The target is bacterioferritin from Planctomycetota.

Target sequence: MDKEKIIEILNKVRVEELTAIMQYLQHHYRAKGINSPGVSEIFKKISITEMKHAYIVAERITALGGMPTTKIDKINVPEKLEDMIKENYEVEKVAIEDFKKCIKEVSEDITTRRMLEDILADEEEHLDELGKLLED

Starting binder: GKKEEFEKLLEKVKFVKNKEELRELVKEFKKVLDSQPYKDEEVLKFIYQFFYNIFRYHGGDEEIMEQII

Co-folded model of the target and the binder:
Amino acid sequence: MDKEKIIEILNKVRVEELTAIMQYLQHHYRAKGINSPGVSEIFKKISITEMKHAYIVAERITALGGMPTTKIDKINVPEKLEDMIKENYEVEKVAIEDFKKCIKEVSEDITTRRMLEDILADEEEHLDELGKLLED
Amino acid sequence: GKKEEFEKLLEKVKFVKNKEELRELVKEFKKVLDSQPYKDEEVLKFIYQFFYNIFRYHGGDEEIMEQII
């Protein structure tokens, strides 16, 4: 398994994690409306989980001899609380598919695969929680 | 300004000796954070950097991590 390829894959994951941290934090601080206290707390808790993910991924990149990226992509901050929830739901769906692809690509690196599988489980929990907020 | 305040707090994390000192440092960080009327991109990055330093030097403690924000 080529370490440089694994590092490249993990840095793409790290960009997604850092971007999610910034987006969930901003949604936490800007959430408003009658339902915002509960939803804002959910955004906060998810952001903390994403910070743990970004840390763990950075440690693995370093262990493989790479340099963890600090790149963050554009975030989206809708005005309405429901639109924030819908946005984050779609982000989690994309992230889940990206993690499944990454897991297949690094399958011979057992340590990296196990780490990504644990993160994937958390992302699936985030999707389920956000989906419940969108139900009437 | 506020950047210097955040940077000083980030540096202190390494030198915390025990959980009580870590709790006090988290209170100091939250006080500076709460004094910001707007959480711009730079402030959000300081939040992440503070989390990172705590993980790095003291490991993950869920109770303390939830108190940061």
């Amino acid at each position: 398994m080529d370490k440089e390829k694994i590092i490249e894959i993990l840095n793409k994951v790290r960009v997604e994690e850092l971007t999610a941290i910034m987006q969930y934090l901003q949604h936490h601080y800007r959430a408003k409306g009658i339902n915002s206290p509960g939803v804002s707390e959910i955004f906060k808790k998810i952001s903390i989980t994403e910070m743990k993910h970004a840390y763990i991924v950075a440690e693995r990149i370093t262990a493989l001899g790479g340099m963890p990226t600090t790149k963050i992509d554009k975030i989206n901050v809708p005005e309405k609380l429901e639109d924030m929830i819908k946005e984050n739901y779609e982000v989690e769906k994309v992230a889940i598919e990206d993690f499944k692809k990454c897991i297949k690509e690094v399958s011979e690196d057992i340590t990296t695969r196990r780490m990504l599988e644990d993160i994937l489980a958390d992302e699936e929990e985030h999707l389920d929680e956000l989906g419940k907020l969108l139900e009437d | 300004g506020k950047k210097e305040e955040f940077e000083k707090l980030l540096e202190k994390v390494k030198f915390v000796k025990n959980k009580e000192e870590l709790r006090e440092l988290v209170k100091e960080f939250k006080k500076v954070l709460d004094s910001q009327p707007y959480k711009d991109e730079e402030v959000l990055k300081f939040i992440y950097q503070f989390f990172y330093n705590i993980f790095r030097y003291h490991g993950g403690d869920e109770e303390i991590m939830e108190q940061i924000i």

All structures and outcomes here were computed, and no affinity was measured.

## Variant 1

Replacing the binder's Leu44 with Tyr and Phe55 with Leu, both in helix 3, greatly impaired predicted binding. Tyr44 kept leucine's contacts with target Leu25, Gln26 and Tyr29, reached Met22 and hydrogen-bonded to Gln26, but binder Lys39 lost its backbone hydrogen bond to that glutamine. Leu55 kept the same partners, so the fault could not be assigned.

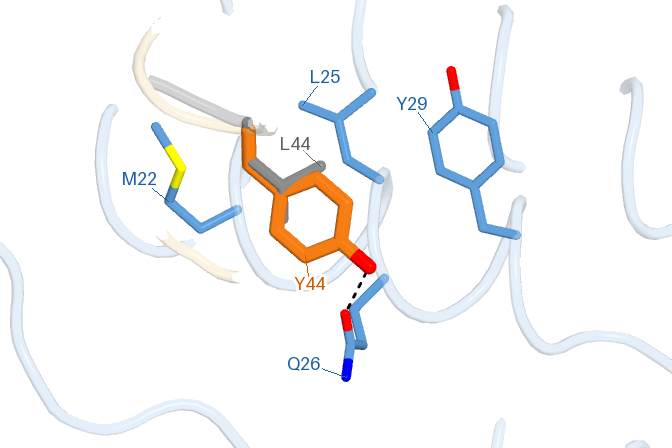
Leu44 to Tyr beside target Met22, Leu25, Gln26 and Tyr29, with the old side chain gray, the new orange and the target blue. The close-ups each come from a single predicted structure, whose polar contacts are dashed; the description keeps to bonds found in a majority of the models.

## Variant 2

Carrying Phe55 to Met, the binder was predicted to bind better, and this became the working design. Both side chains lay against target Lys52 and Tyr55. The contacts did not explain the gain, though flexible methionine may have settled more easily than a rigid ring.

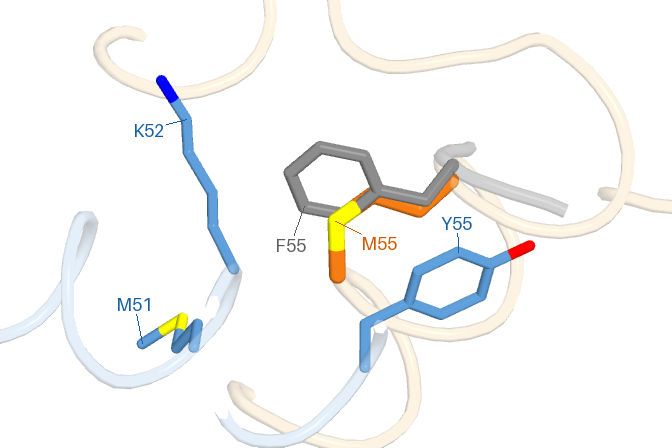
Phe55 to Met beside target Met51, Lys52 and Tyr55.

## Variant 3

With Ile47 to Phe, predicted affinity trailed the working design's by a wide margin. The isoleucine, in helix 3, had rested on target Leu25 and Tyr29. The variant could not be placed reliably, perhaps because that space was too tight for a ring.

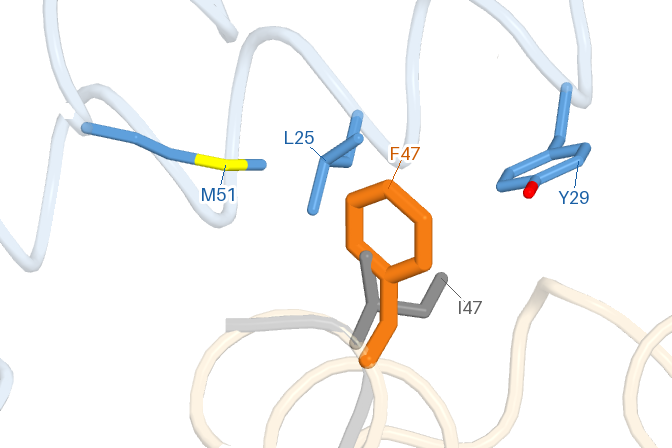
Ile47 to Phe, overlaid on the earlier pose near target Leu25 and Tyr29.

## Variant 4

After Leu44 to Gln, modelled binding deteriorated sharply, and no dependable binding mode emerged. Leucine had covered target Leu25, Gln26 and Tyr29, a largely nonpolar patch where burying an amide was probably costly.

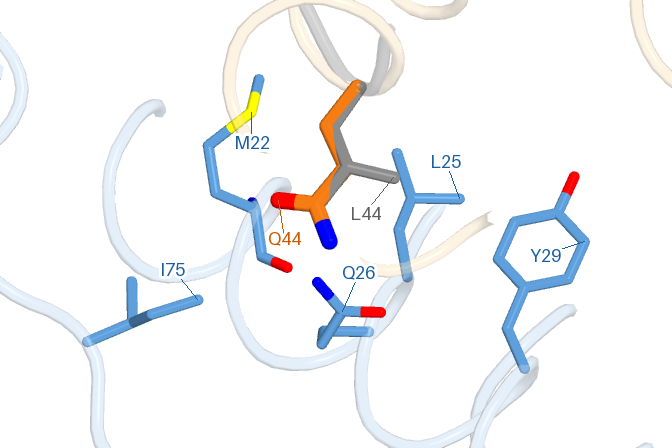
Leu44 to Gln, overlaid on the earlier pose near target Leu25, Gln26 and Tyr29.

## Variant 5

Introducing Phe51 to Leu in helix 3 severely weakened predicted binding. The ring had spanned target Ile48, Met51 and Lys52, whereas leucine reached only Met51. Binder Met55 also picked up that methionine, but apparently could not make up for the lost breadth.

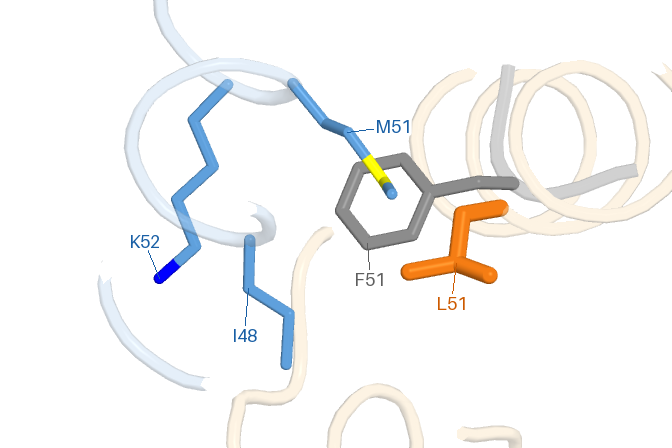
Phe51 to Leu beside target Ile48, Met51 and Lys52.

## Variant 6

Phe51 to Ile with Glu66 to Leu was flagged as a large predicted loss. Ile51 likewise reached only target Met51. In helix 4, Leu66 kept the backbone hydrogen bond to target Lys44 but gave up glutamate's salt bridge to target Lys45. Binder Tyr48 also lost its hydrogen bond to target Arg14. Any of these could have contributed.

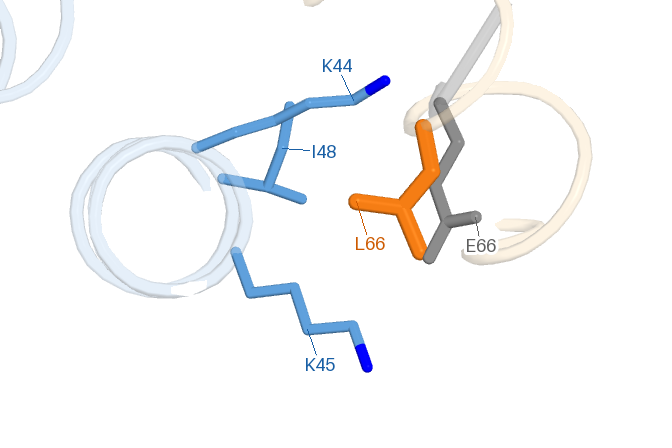
Glu66 to Leu beside target Lys44, Lys45 and Ile48.

## Variant 7

Ile47 to Val with Phe51 to Leu gave a marked impairment in the prediction. The shorter valine only grazed target Leu25 and Tyr29, and Leu51 again missed target Ile48 and Lys52. Since Leu51 had been very damaging alone, valine's share remained uncertain.

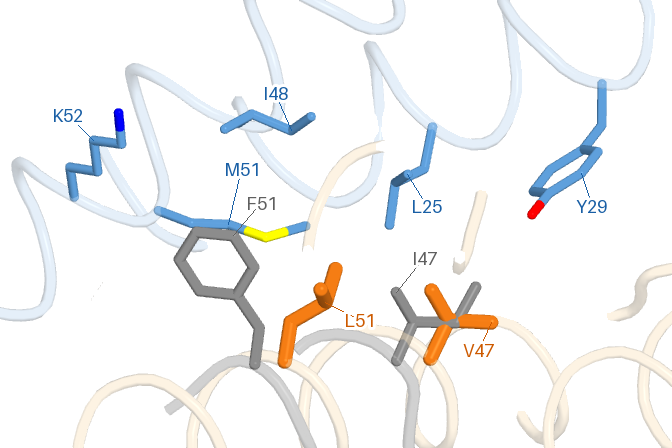
Ile47 to Val and Phe51 to Leu beside target Leu25, Tyr29, Ile48, Met51 and Lys52.

## Variant 8

Carrying Ile47 to Tyr and Phe51 to Met, the binder was expected to bind far worse. Its position was too uncertain to read contacts from. The pair combined two changes resembling earlier losses: a ring at 47 and the removal of one at 51.

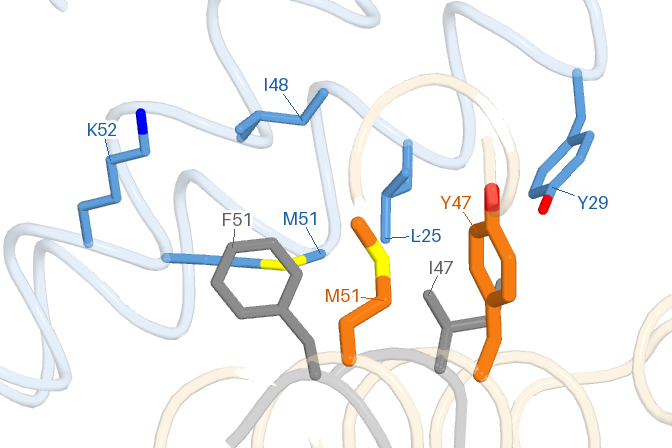
Ile47 to Tyr and Phe51 to Met near target Leu25, Tyr29, Ile48, Met51 and Lys52.

## Variant 9

The predicted affinity conferred by Leu44 to Phe fell below the working design's. The ring added target Met22 to leucine's contacts, but binder Lys39 lost its hydrogen bond to target Gln26, and binder Ile47 lost target Tyr29. As with tyrosine, the bulk seemed to unseat its neighbours.

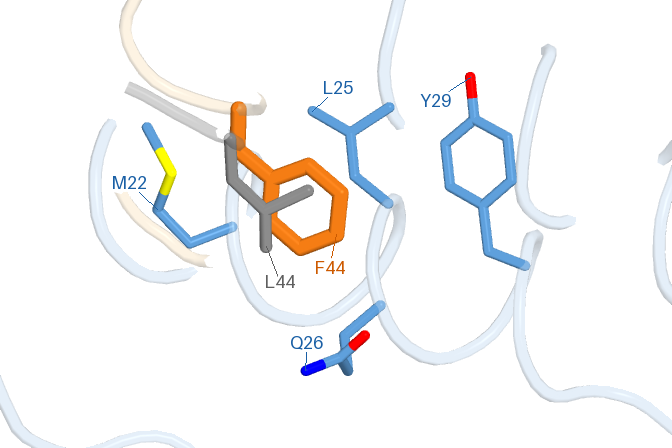
Leu44 to Phe beside target Met22, Leu25, Gln26 and Tyr29.

## Variant 10

After Lys45 to Trp and Ile69 to Gln, computed binding fell steeply, with no trustworthy pose. Lys45, in helix 3, had lain against target Met22 and Ile72, and the terminal Ile69 against target Leu25, Lys44 and Ile48. Crowding at the first site or polarity at the second could have been responsible.

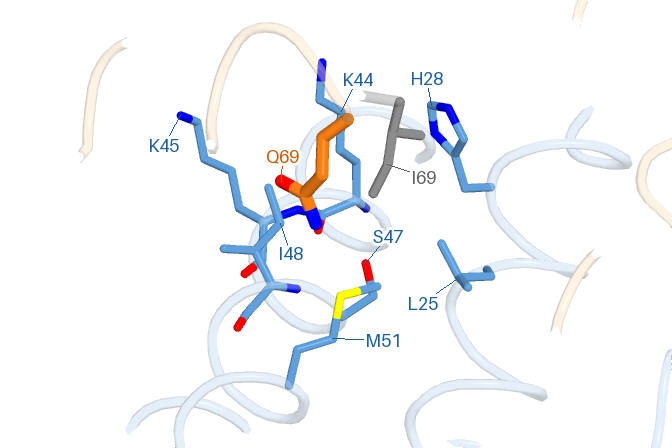
Ile69 to Gln, overlaid on the earlier pose near target Leu25, Lys44 and Ile48.

## Variant 11

Introduced together, Tyr48 to Phe and Met65 to Arg badly impaired predicted binding, leaving no reliable complex. Tyr48, in helix 3, had hydrogen-bonded to target Arg14 and packed against Leu18, Ile21, Met51 and Ala54. Met65, in helix 4, had just brushed target Ile48. The lost hydroxyl and added charge could not be judged separately.

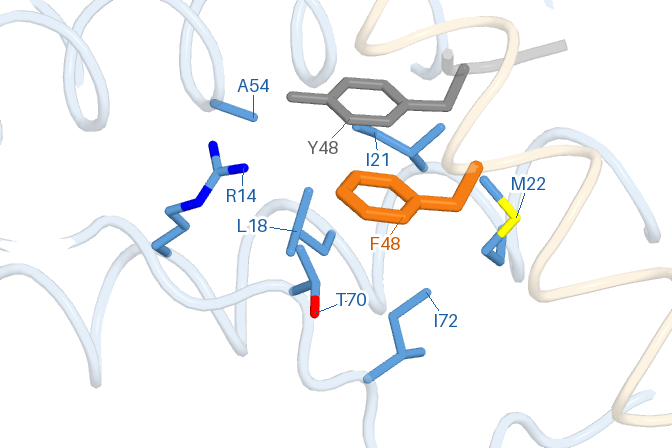
Tyr48 to Phe near target Arg14, Leu18, Ile21 and Ala54.

## Variant 12

Leu33 to Ala with Leu44 to Met registered as a large predicted loss. Leu33, in helix 2, had skimmed target Tyr29, and alanine made no lasting contact. Met44 held target Leu25 and Gln26 but also let go of Tyr29. The hydrogen bonds from binder Lys39 and Tyr48 disappeared too, suggesting a wider loosening.

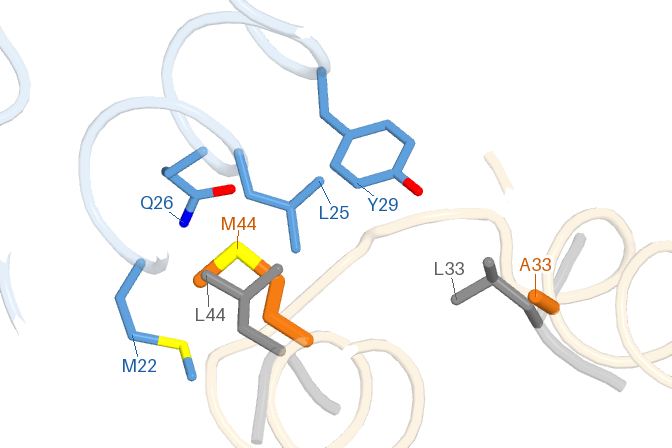
Leu33 to Ala and Leu44 to Met near target Leu25, Gln26 and Tyr29.

## Variant 13

Leu33 to Tyr was a severe impairment in the model. The ring made fuller contact with target Tyr29, but binder Ile47 lost target Leu25 and binder Tyr48 lost its bond to target Arg14. Bulk at this edge may have shifted helix 3.

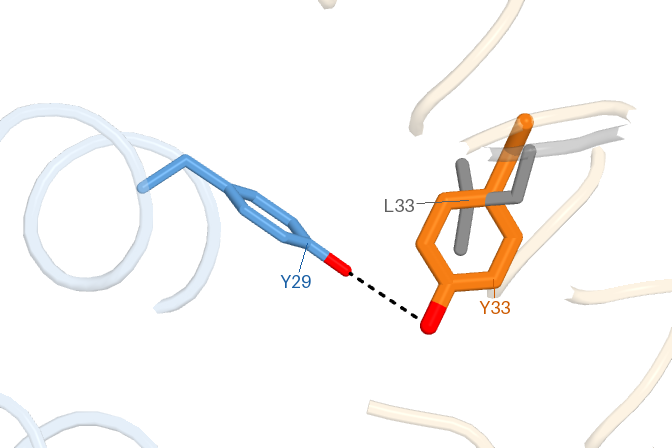
Leu33 to Tyr beside target Tyr29.

## Variant 14

Carrying Glu62 to Leu and Glu66 to Thr, both in helix 4, the binder was predicted to bind much worse. Both new residues touched target Ile48, and the backbone bond to target Lys44 survived, but the salt bridges to target Lys52 and Lys45 were gone. This lysine-rich surface probably preferred acidic partners.

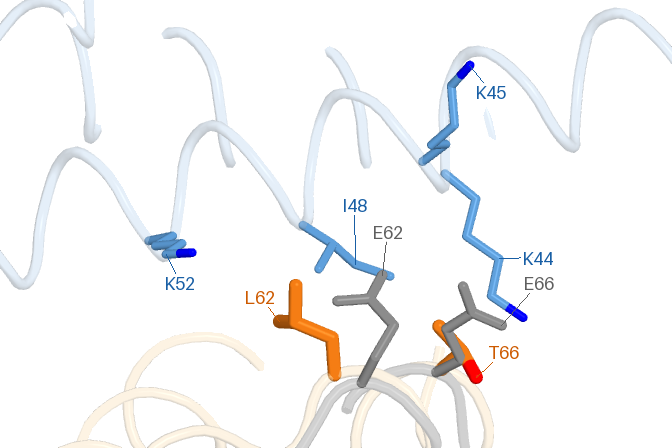
Glu62 to Leu and Glu66 to Thr beside target Lys44, Lys45, Ile48 and Lys52.

## Variant 15

With Asn18 to Ser and Tyr52 to Phe, predicted affinity exceeded the working design's, and both replacements were carried forward. Loop position 18 made no consistent contact either way. In helix 3, Tyr52 had touched only target Tyr55, while Phe52 also reached Leu18, Met51 and Ala54. Binder Tyr48 gave up target Arg14 and Ala54, and binder Arg56 gained a backbone hydrogen bond to target Tyr55. Shedding the hydroxyl plausibly let ring 52 enter a nonpolar patch, though that replacement was never tested alone.

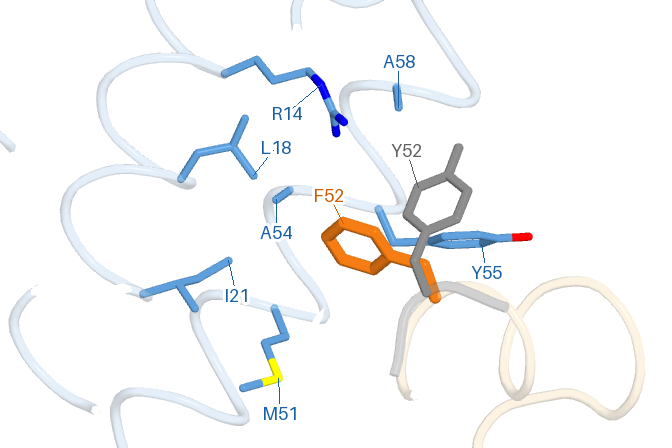
Tyr52 to Phe beside target Leu18, Met51, Ala54 and Tyr55.

## Variant 16

After Glu41 to Phe and Arg56 to Pro, modelled binding deteriorated. Phe41 extended glutamate's contact with target Met22 to Ile72 and Ile75. Pro56 still touched target Tyr55 but lost the backbone hydrogen bond. Proline may have strained helix 3, though the two effects were not separated.

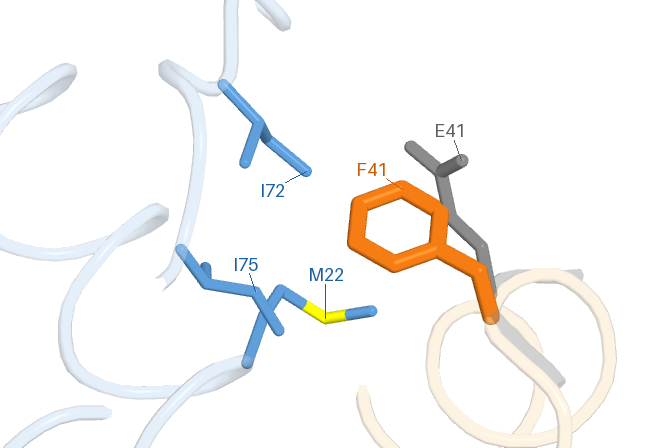
Glu41 to Phe beside target Met22, Ile72 and Ile75.

## Variant 17

Introduced alone, Tyr48 to Phe weakened predicted binding. The ring kept target Ile21, Met22, Met51 and Ile72 but lost Leu18, and binder Arg56 lost its bond to target Tyr55. The Arg14 hydrogen bond was already absent from the working design, so its loss could not be the cause.

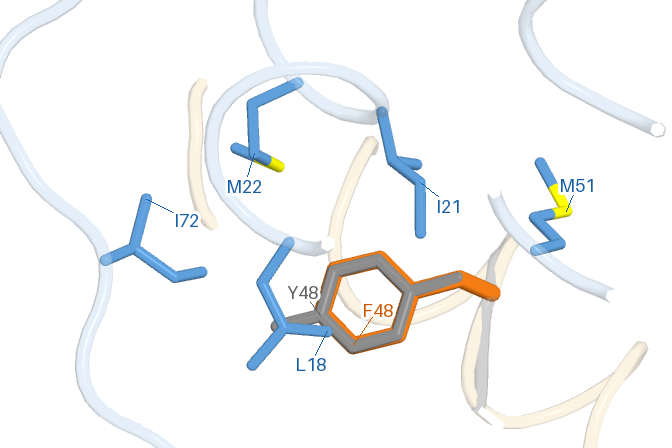
Tyr48 to Phe beside target Leu18, Ile21, Met22, Met51 and Ile72.

## Variant 18

Tyr48 to Phe with Asp61 to Gly was flagged as a predicted gain, and both were kept. This time Phe48 retained all of tyrosine's partners, including target Leu18. Binder Glu62 gained packing against target Ile48 and Lys52, although binder residues 51, 55 and 56 each lost an interaction. Gly61 was the only difference from the previous variant, yet neither it nor aspartate made steady contact. It presumably acted indirectly, perhaps by letting helix 4 resettle.

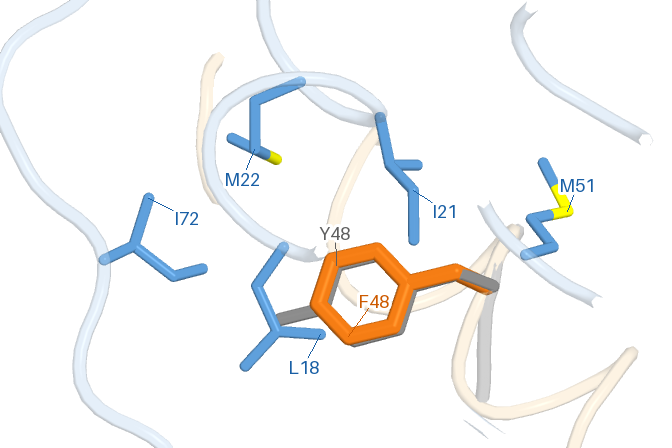
Tyr48 to Phe, in the Gly61 variant, beside target Leu18, Ile21, Met22, Met51 and Ile72.

## The final design

Variant 18 was the best overall, with a confidently modelled interface and predicted binding far better than the start's. It carried Asn18 to Ser, Tyr48 to Phe, Tyr52 to Phe, Phe55 to Met and Asp61 to Gly.

Final sequence: GKKEEFEKLLEKVKFVKSKEELRELVKEFKKVLDSQPYKDEEVLKFIFQFFFNIMRYHGGGEEIMEQII

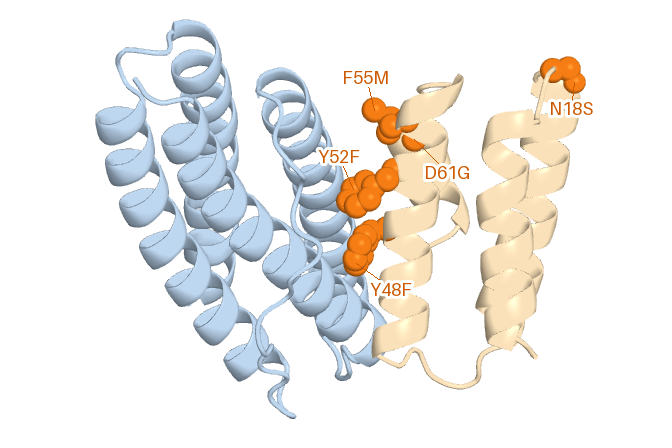
The final complex, with the target pale blue, the binder pale orange and side chains changed from the start as orange spheres.

## What the target wants

The predictions favor a closely fitted nonpolar face on binder helix 3. Leu44 and Ile47 suit the patch around target Leu25 and Tyr29. Phe48, Phe51 and Phe52 gather around target Met51, with Phe48 and Phe52 reaching Leu18, and flexible Met55 suits target Tyr55. Phenylalanine at 48 was favored only alongside Gly61.

At the margins, the predictions favor keeping the binder's glutamates at 62 and 66, although they were replaced only in combinations and only Glu62 retained its salt bridge, to target Lys52, in the final model. Binder Lys39 and Ile69 support the edges through backbone hydrogen bonds to target Gln26 and His28.

They disfavor rings at binder positions 33, 44 and 47, an amide at 44 and aliphatic side chains at 51. Extra contact at one position was often a poor bargain when neighbouring residues lost theirs.